# Designing a minibinder for a bacterial leucine-rich repeat protein

The target is a bacterial leucine-rich repeat domain-containing protein.

Target sequence: MTAYSDKTNQNDNTNINQDTHVEDWMIEIWDWIDNHNISGSPDSSVPREPEALRQLERLDLGYGKSTSYSYIDNKSVLQSESESTEPLPGAIGHLKNLKYLRLRGFNELPDEIAQLDNLETLVYMNCDFTEFPKVLCQLKNLKSLKILSKSLESFPDELGNLSSLTHFDMRGSKVQELPDSIGNLSKLTSIELYANESLKALPDSIGNLTNLEKLEIRASDLKPCQAL

Starting binder: GSSSKKSTIDVDPEKGSFTVNLYDPLTKEEFNAMMDKLKEKFPDKTPEENKEALKQVLEKDVERGNMDEEELPELLFGDQ

The two are predicted to dock like this:
């Protein structure tokens, strides 16, 4: 409880008290965006007003990967591709009201991302991690995880710490097997696996998922053995 | 270095070719602009032929892990 909140009950009258004070972490985010050509969808750009940034619930960040393809004679050929390795700033952890985060092309994550206590949905794509980052396994309220990464080969056992997870979606990976700890995710209702060409089997612990309503496997070598 | 922060298409009607320059993320508006450019520069192609050509390019981008395959239906058909 903040003492100012109690002393300034007059500020809680009929209007929401807008705080226009600019904090250092806000400046860090804005400077980072301005210096690194960060892109996002039109519906989730980073607001420049302090209260709007503090209240932000949805963020879609793309680090400007440029790829060029030529099409001639019914063939598509890669012409060029740029890479970016700039990390997310630690200030991202101050977006306490964030419920949805999409990250496109970020290969380094700050420890502060674990401070996103209200985050319910994470879409992580176009990354080159070979192991899923353990820091993301600290997101205790995460309900939905979608991963698209052709470089991903494994998950840590800590995946089982995502105790609120209801939806797990993995696309295009090199993962050969999911960790046994996925069976600890007792709230899972949906598992979607698409184009995971190295995935040969699911762990036996999948049988522990008594709330599972959807197990969809497409464009993979995996052949579910669920008759027994 | 580039002043452009959006995906574009450069069409060469004489060679019957085009180059797609993708800047992540590809928006529906950018996709539609590419389709408009193809219609203008290839008037003897149907919209379906142009869309199939663009789809092939985007499928390469999906194979490289740059685009989610589920985004393709939204780009190709909108909110169907």
């Amino acid at each position: 409880m903040t003492a100012y909140s109690d002393k300034t009950n007059q500020n809680d009258n009929t209007n929401i008290n807008q705080d226009t004070h600019v904090e250092d972490w806000m400046i860090e985010i804005w400077d980072w965006i301005d210096n690194h050509n960060i892109s996002g969808s039109p519906d989730s750009s980073v607001p420049r007003e302090p209260e709007a940034l503090r209240q932000l619930e949805r963020l879609d960040l793309g680090y400007g990967k440029s790829t060029s393809y030529s099409y001639i004679d019914n063939k598509s050929v890669l012409q060029s591709e740029s890479e970016s390795t700039e990390p997310l700033p630690g200030a991202i952890g101050h977006l306490k009201n964030l419920k949805y985060l999409r990250l496109r092309g970020f290969n380094e994550l700050p420890d502060e991302i674990a401070q996103l206590d209200n985050l319910e949905t994470l879409v992580y794509m176009n990354c080159d991690f070979t192991e899923f980052p353990k820091v993301l396994c600290q997101l205790k309220n995460l309900k939905s995880l979608k991963i698209l990464s052709k470089s991903l080969e494994s998950f840590p056992d800590e995946l089982g710490n995502l105790s609120s997870l209801t939806h797990f979606d993995m696309r295009g990976s090199k993962v050969q097997e999911l960790p046994d700890s996925i069976g600890n995710l007792s709230k899972l209702t949906s598992i979607e696996l698409y184009a995971n060409e190295s995935l040969k089997a699911l762990p036996d612990s999948i049988g522990n998922l008594t709330n599972l309503e959807k197990l969809e496997i497409r464009a993979s070598d995996l052949k579910p053995c669920q008759a027994l | 270095g580039s002043s452009s922060k959006k995906s574009t298409i450069d069409v060469d009607p004489e060679k019957g070719s085009f180059t797609v320059n993708l800047y992540d993320p590809l928006t529906k508006e950018e996709f539609n602009a590419m389709m408009d450019k193809l219609k203008e520069k290839f008037p003897d192609k149907t919209p379906e032929e142009n869309k199939e050509a663009l789809k092939q390019v985007l499928e390469k981008d999906v194979e490289r892990g740059n685009m989610d395959e589920e985004e393709l239906p939204e780009l190709l058909f909108g909110d169907q």

Every structure and binding effect described here is predicted by computation, not measured.

## The second strand and its neighbours

Q: What does the binder swap L22→N do?

A: It ranks lower than the start and is dropped. In the binder's second strand, L22 rests against target Y69 and shares a backbone hydrogen bond with target T67. N22 pairs with target K65 instead, and the strand slips out of its original register. The leucine may help hold that alignment.

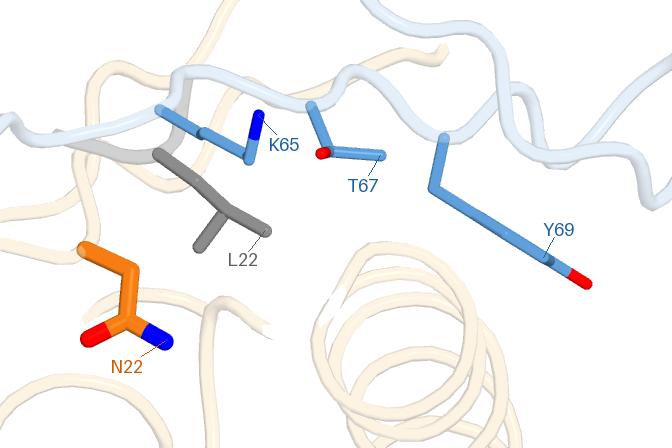
L22→N beside target K65, T67 and Y69, with the old side chain gray, the new one orange and target residues blue. Dashes in these pictures mark polar contacts in a single prediction; a bond that most other predictions lack is treated as absent in the text.

Q: How does L22→Y/M67→L/E71→D fare?

A: It underperforms in silico, so the start remains the current lead. The variant cannot be placed reliably. Beforehand, binder M67 only grazes target M125 and L148, and binder E71 only grazes target R104. Position 22 is more involved, but this step cannot assign blame.

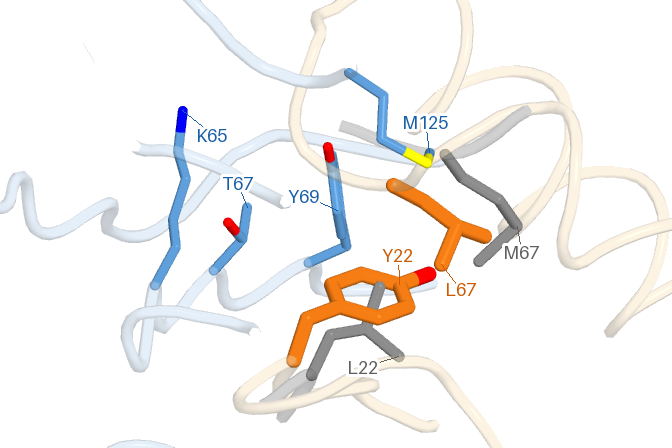
L22→Y/M67→L laid onto the earlier pose, with target K65, T67, Y69 and M125.

Q: What about D24→N/P25→V/A53→N?

A: This design is predicted to bind more tightly and becomes the current lead. In the loop after the strand, N24 gives up a salt bridge to target R104 but hydrogen-bonds to target S39 and touches target G62. V25 nestles against target G40, S41 and R104, where proline made little contact. In the second helix, N53 adds a hydrogen bond to target Y71. Any of these could contribute.

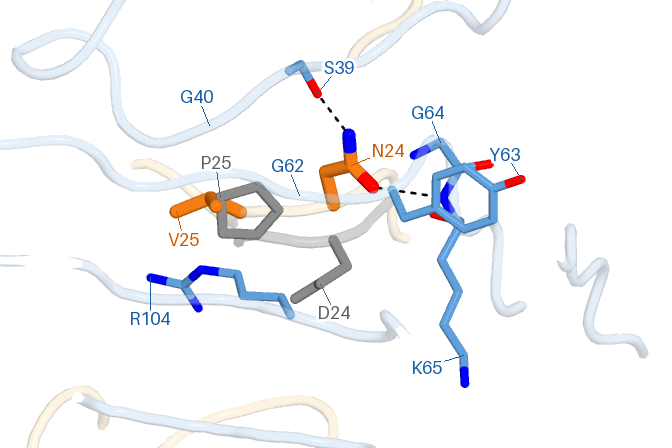
D24→N/P25→V among target S39, G40, G62 to K65 and R104.

Q: Where does Y23→F/R64→N/E69→Q land?

A: Far lower in the ranking than the current lead. F23 lacks the hydroxyl for bonding to the backbone of target N37. N64 hydrogen-bonds to target Y69 but loses arginine's packing and its salt bridge to target E81, while Q69 loses the bridge to target R171. These losses plausibly add up.

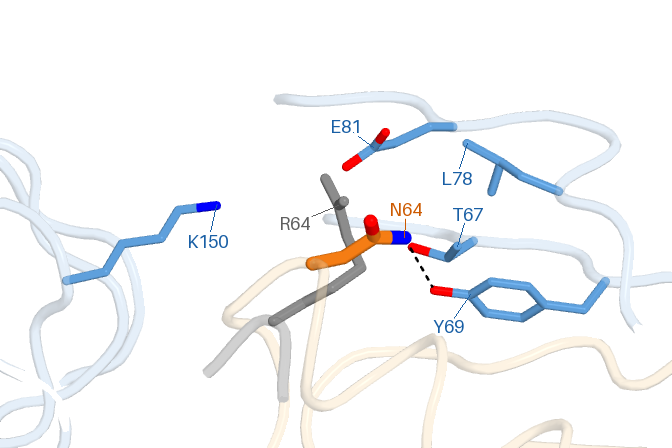
R64→N with target T67, Y69, L78, E81 and K150.

Q: What happens with L22→Y alone?

A: It is expected to hurt badly and is discarded. Leucine lies against target Y69, whereas tyrosine leaves the binder without a trustworthy placement. The larger ring may fit poorly in this particular design.

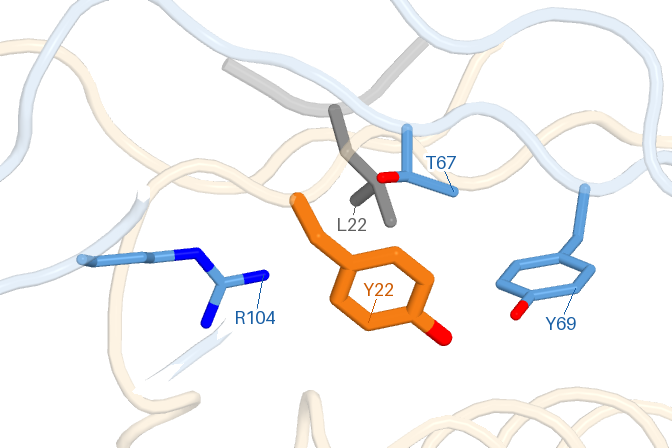
L22→Y near target T67, Y69 and R104.

## The second helix, loops and strand pairing

Q: What follows from D61→F?

A: The variant outperforms the current lead in silico and replaces it. Aspartate hydrogen-bonds to target Y69, while phenylalanine lies against both T67 and Y69 of the target. A nonpolar ring probably suits this patch better than a charge, which is costly to bury. Meanwhile, binder L22 and V57 lose their packing against target Y69.

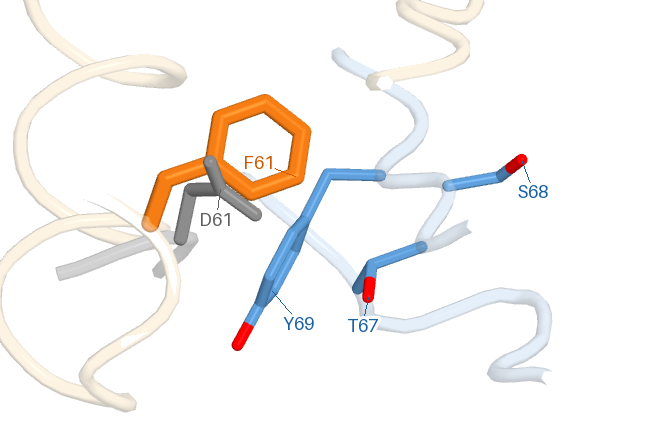
D61→F beside target T67, S68 and Y69.

Q: How does S3→N/G16→K/P73→L compare?

A: It ranks about level and is not kept. Position 3 loses a faint contact with target N37, position 16 still just brushes target Y71, and position 73 has no lasting contact either way. A new salt bridge from binder E71 to target R102 brings no evident net gain.

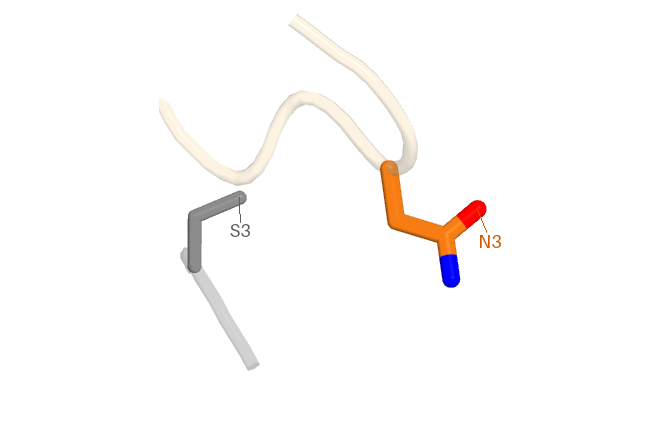
S3→N, with the old binder laid onto the new pose and no target residue near enough to draw.

Q: And N66→S?

A: Predicted binding is essentially unchanged, and the current lead stays. This loop asparagine hydrogen-bonds to target T67, E81 and N126, while the shorter serine only skims the surface. Those bonds may be worth little more than bonds to water.

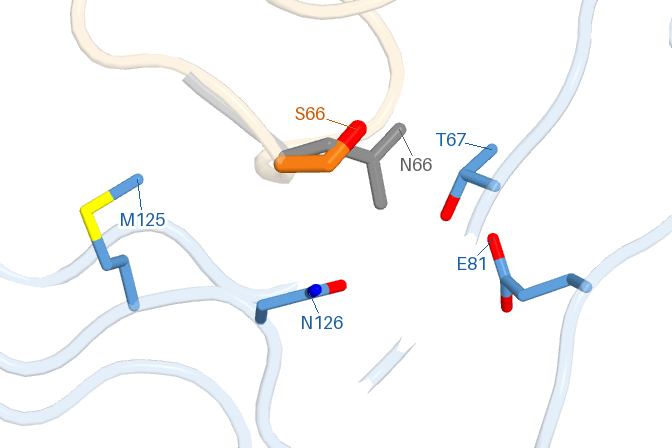
N66→S with target T67, E81, M125 and N126.

Q: What does V20→D bring?

A: It is far inferior by the score and is dropped. V20 pairs backbone to backbone with target Y69, and with aspartate no dependable complex emerges. Even a backbone contact can depend on the side chain: valine favors strands, while aspartate forms them poorly and adds a charge, which may disrupt the pairing.

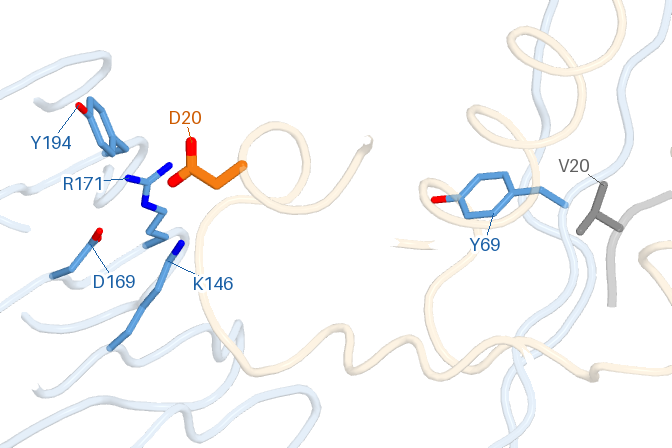
V20→D laid onto the earlier pose, with target Y69, K146, D169, R171 and Y194.

Q: Where does S3→N/L22→Y/P73→L rank?

A: About even with the current lead, which is retained. Y22 keeps the backbone bond to target T67. Binder E71 gains a salt bridge to target R102, while binder N66 and D68 lose some contacts. Tyrosine may be tolerated now because binder F61 covers target Y69, although the accompanying swaps could also matter.

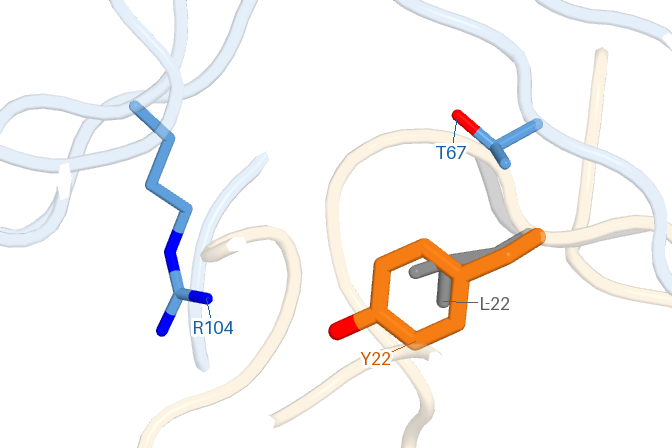
L22→Y with target T67 and R104.

## The acidic third helix and the strand's ends

Q: What comes of Y23→H/N53→A/E69→P?

A: It is predicted to bind much more weakly and is set aside. The hydrogen bonds to target N37 and Y71 from positions 23 and 53 disappear, as does the salt bridge to target R171. The binder shifts, and its N24 loses bonds to the target backbone. New contacts, including proline against target R171 and Y194, apparently cannot compensate.

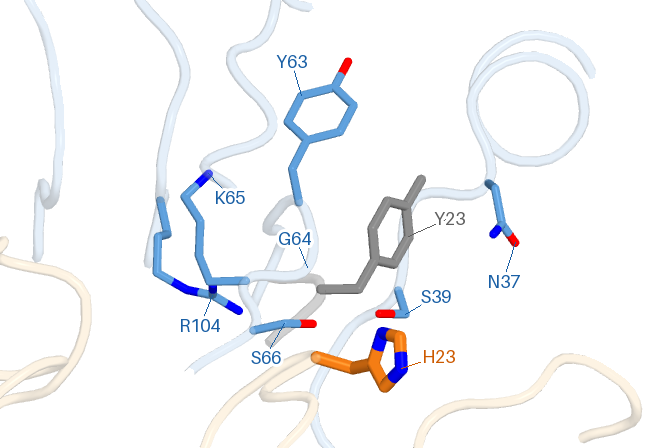
Y23→H among target N37, S39, Y63 to S66 and R104.

Q: What is the effect of E70→G?

A: This swap is expected to hurt, so E70 stays. Glycine forfeits the salt bridge to target K146, and binder N24 loses a bond to target G64. The missing charge is a likely cause, though glycine may also loosen the third helix.

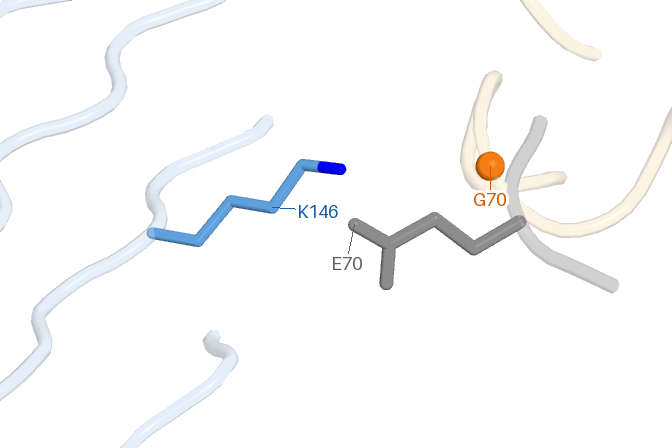
E70→G beside target K146.

Q: How about S3→E/F18→H/N24→S?

A: It underperforms severely in silico and is discarded, with no credible bound arrangement. In the current lead, F18 leans on target Y71, and N24 bonds to target S39 and the backbone of target G62, G64 and K65. Histidine is more polar and serine shorter, so either could undermine the fit.

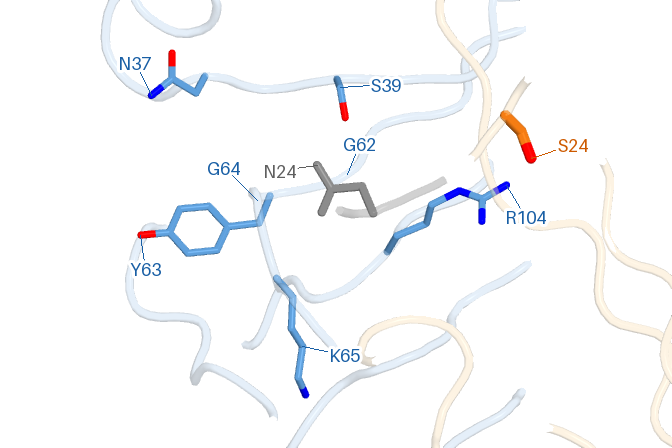
N24→S laid onto the earlier pose, with target N37, S39, G62 to K65 and R104.

Q: What does F18→L/K60→R/E71→L yield?

A: A design that ranks far lower and is not kept. The swaps remove the ring beside target Y71, alter the lysine lying along target Y69 and S76, and delete the acid paired with target R104. The variant's placement is too uncertain to show which matters most.

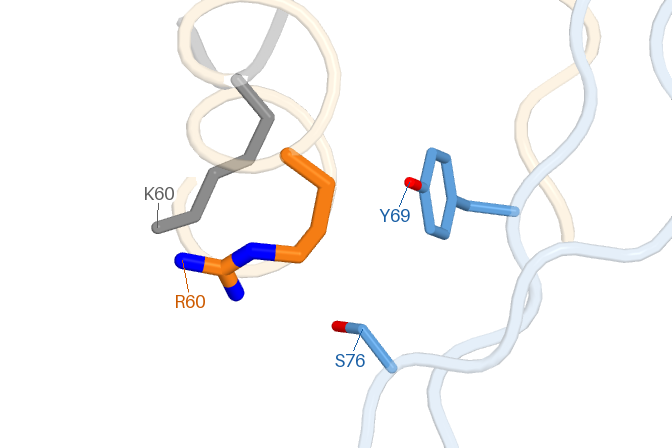
K60→R near target Y69 and S76.

Q: How does G16→K/L22→Y/P73→L perform?

A: It is superior by the score and becomes the current lead. The swapped positions keep their contacts: K16 grazes target Y71, Y22 pairs with target T67, and L73 has no stable partner. Elsewhere, binder Y23 settles against target N37, binder E59 meets target L222, and binder E71 bridges to target R102, while binder N66 and D68 lose some packing. Each swap also appears in an earlier neutral step, and the contacts do not clearly explain why this combination gains.

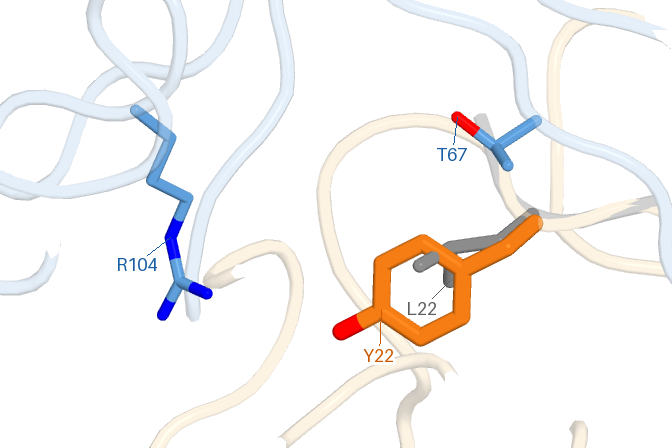
L22→Y alongside target T67 and R104.

## The whole interface

The best design carries G16→K/L22→Y/D24→N/P25→V/A53→N/D61→F/P73→L. It ranks far higher than the start, and its interface is modelled with confidence.

Final binder: GSSSKKSTIDVDPEKKSFTVNYYNVLTKEEFNAMMDKLKEKFPDKTPEENKENLKQVLEKFVERGNMDEEELLELLFGDQ

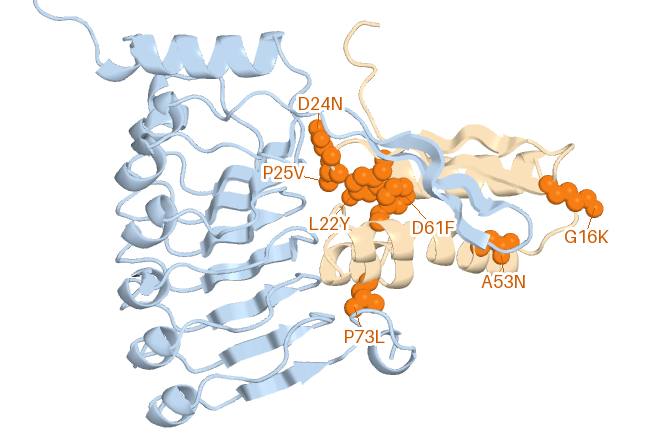
The final complex, with the target pale blue, the binder pale orange and side chains that differ from the start as orange spheres.

The predictions favor a binder strand whose positions 18, 20 and 22 pair with the backbone of target Y71, Y69 and T67. They support strand-forming valine at 20 and, less directly, an aromatic ring at 18. Position 22 depends on context: tyrosine is accepted only in designs that also carry F61 and L73.

Around that strand, the favored binder has hydrogen-bonding side chains at 23, 24 and 53, a small hydrophobic one at 25, and phenylalanine at 61. Of these, only F61 is tested alone. Its charges complement the target's, with R64 facing target E81 and acids at 68 to 71 facing target R102, R104, K146 and R171. Binder position 66 tolerates serine.

The predictions argue against aspartate at 20, asparagine at 22 and glycine at 70, and against combinations that strip away the salt bridges, the phenylalanine at 18 or the hydrogen bonds around 23 and 24.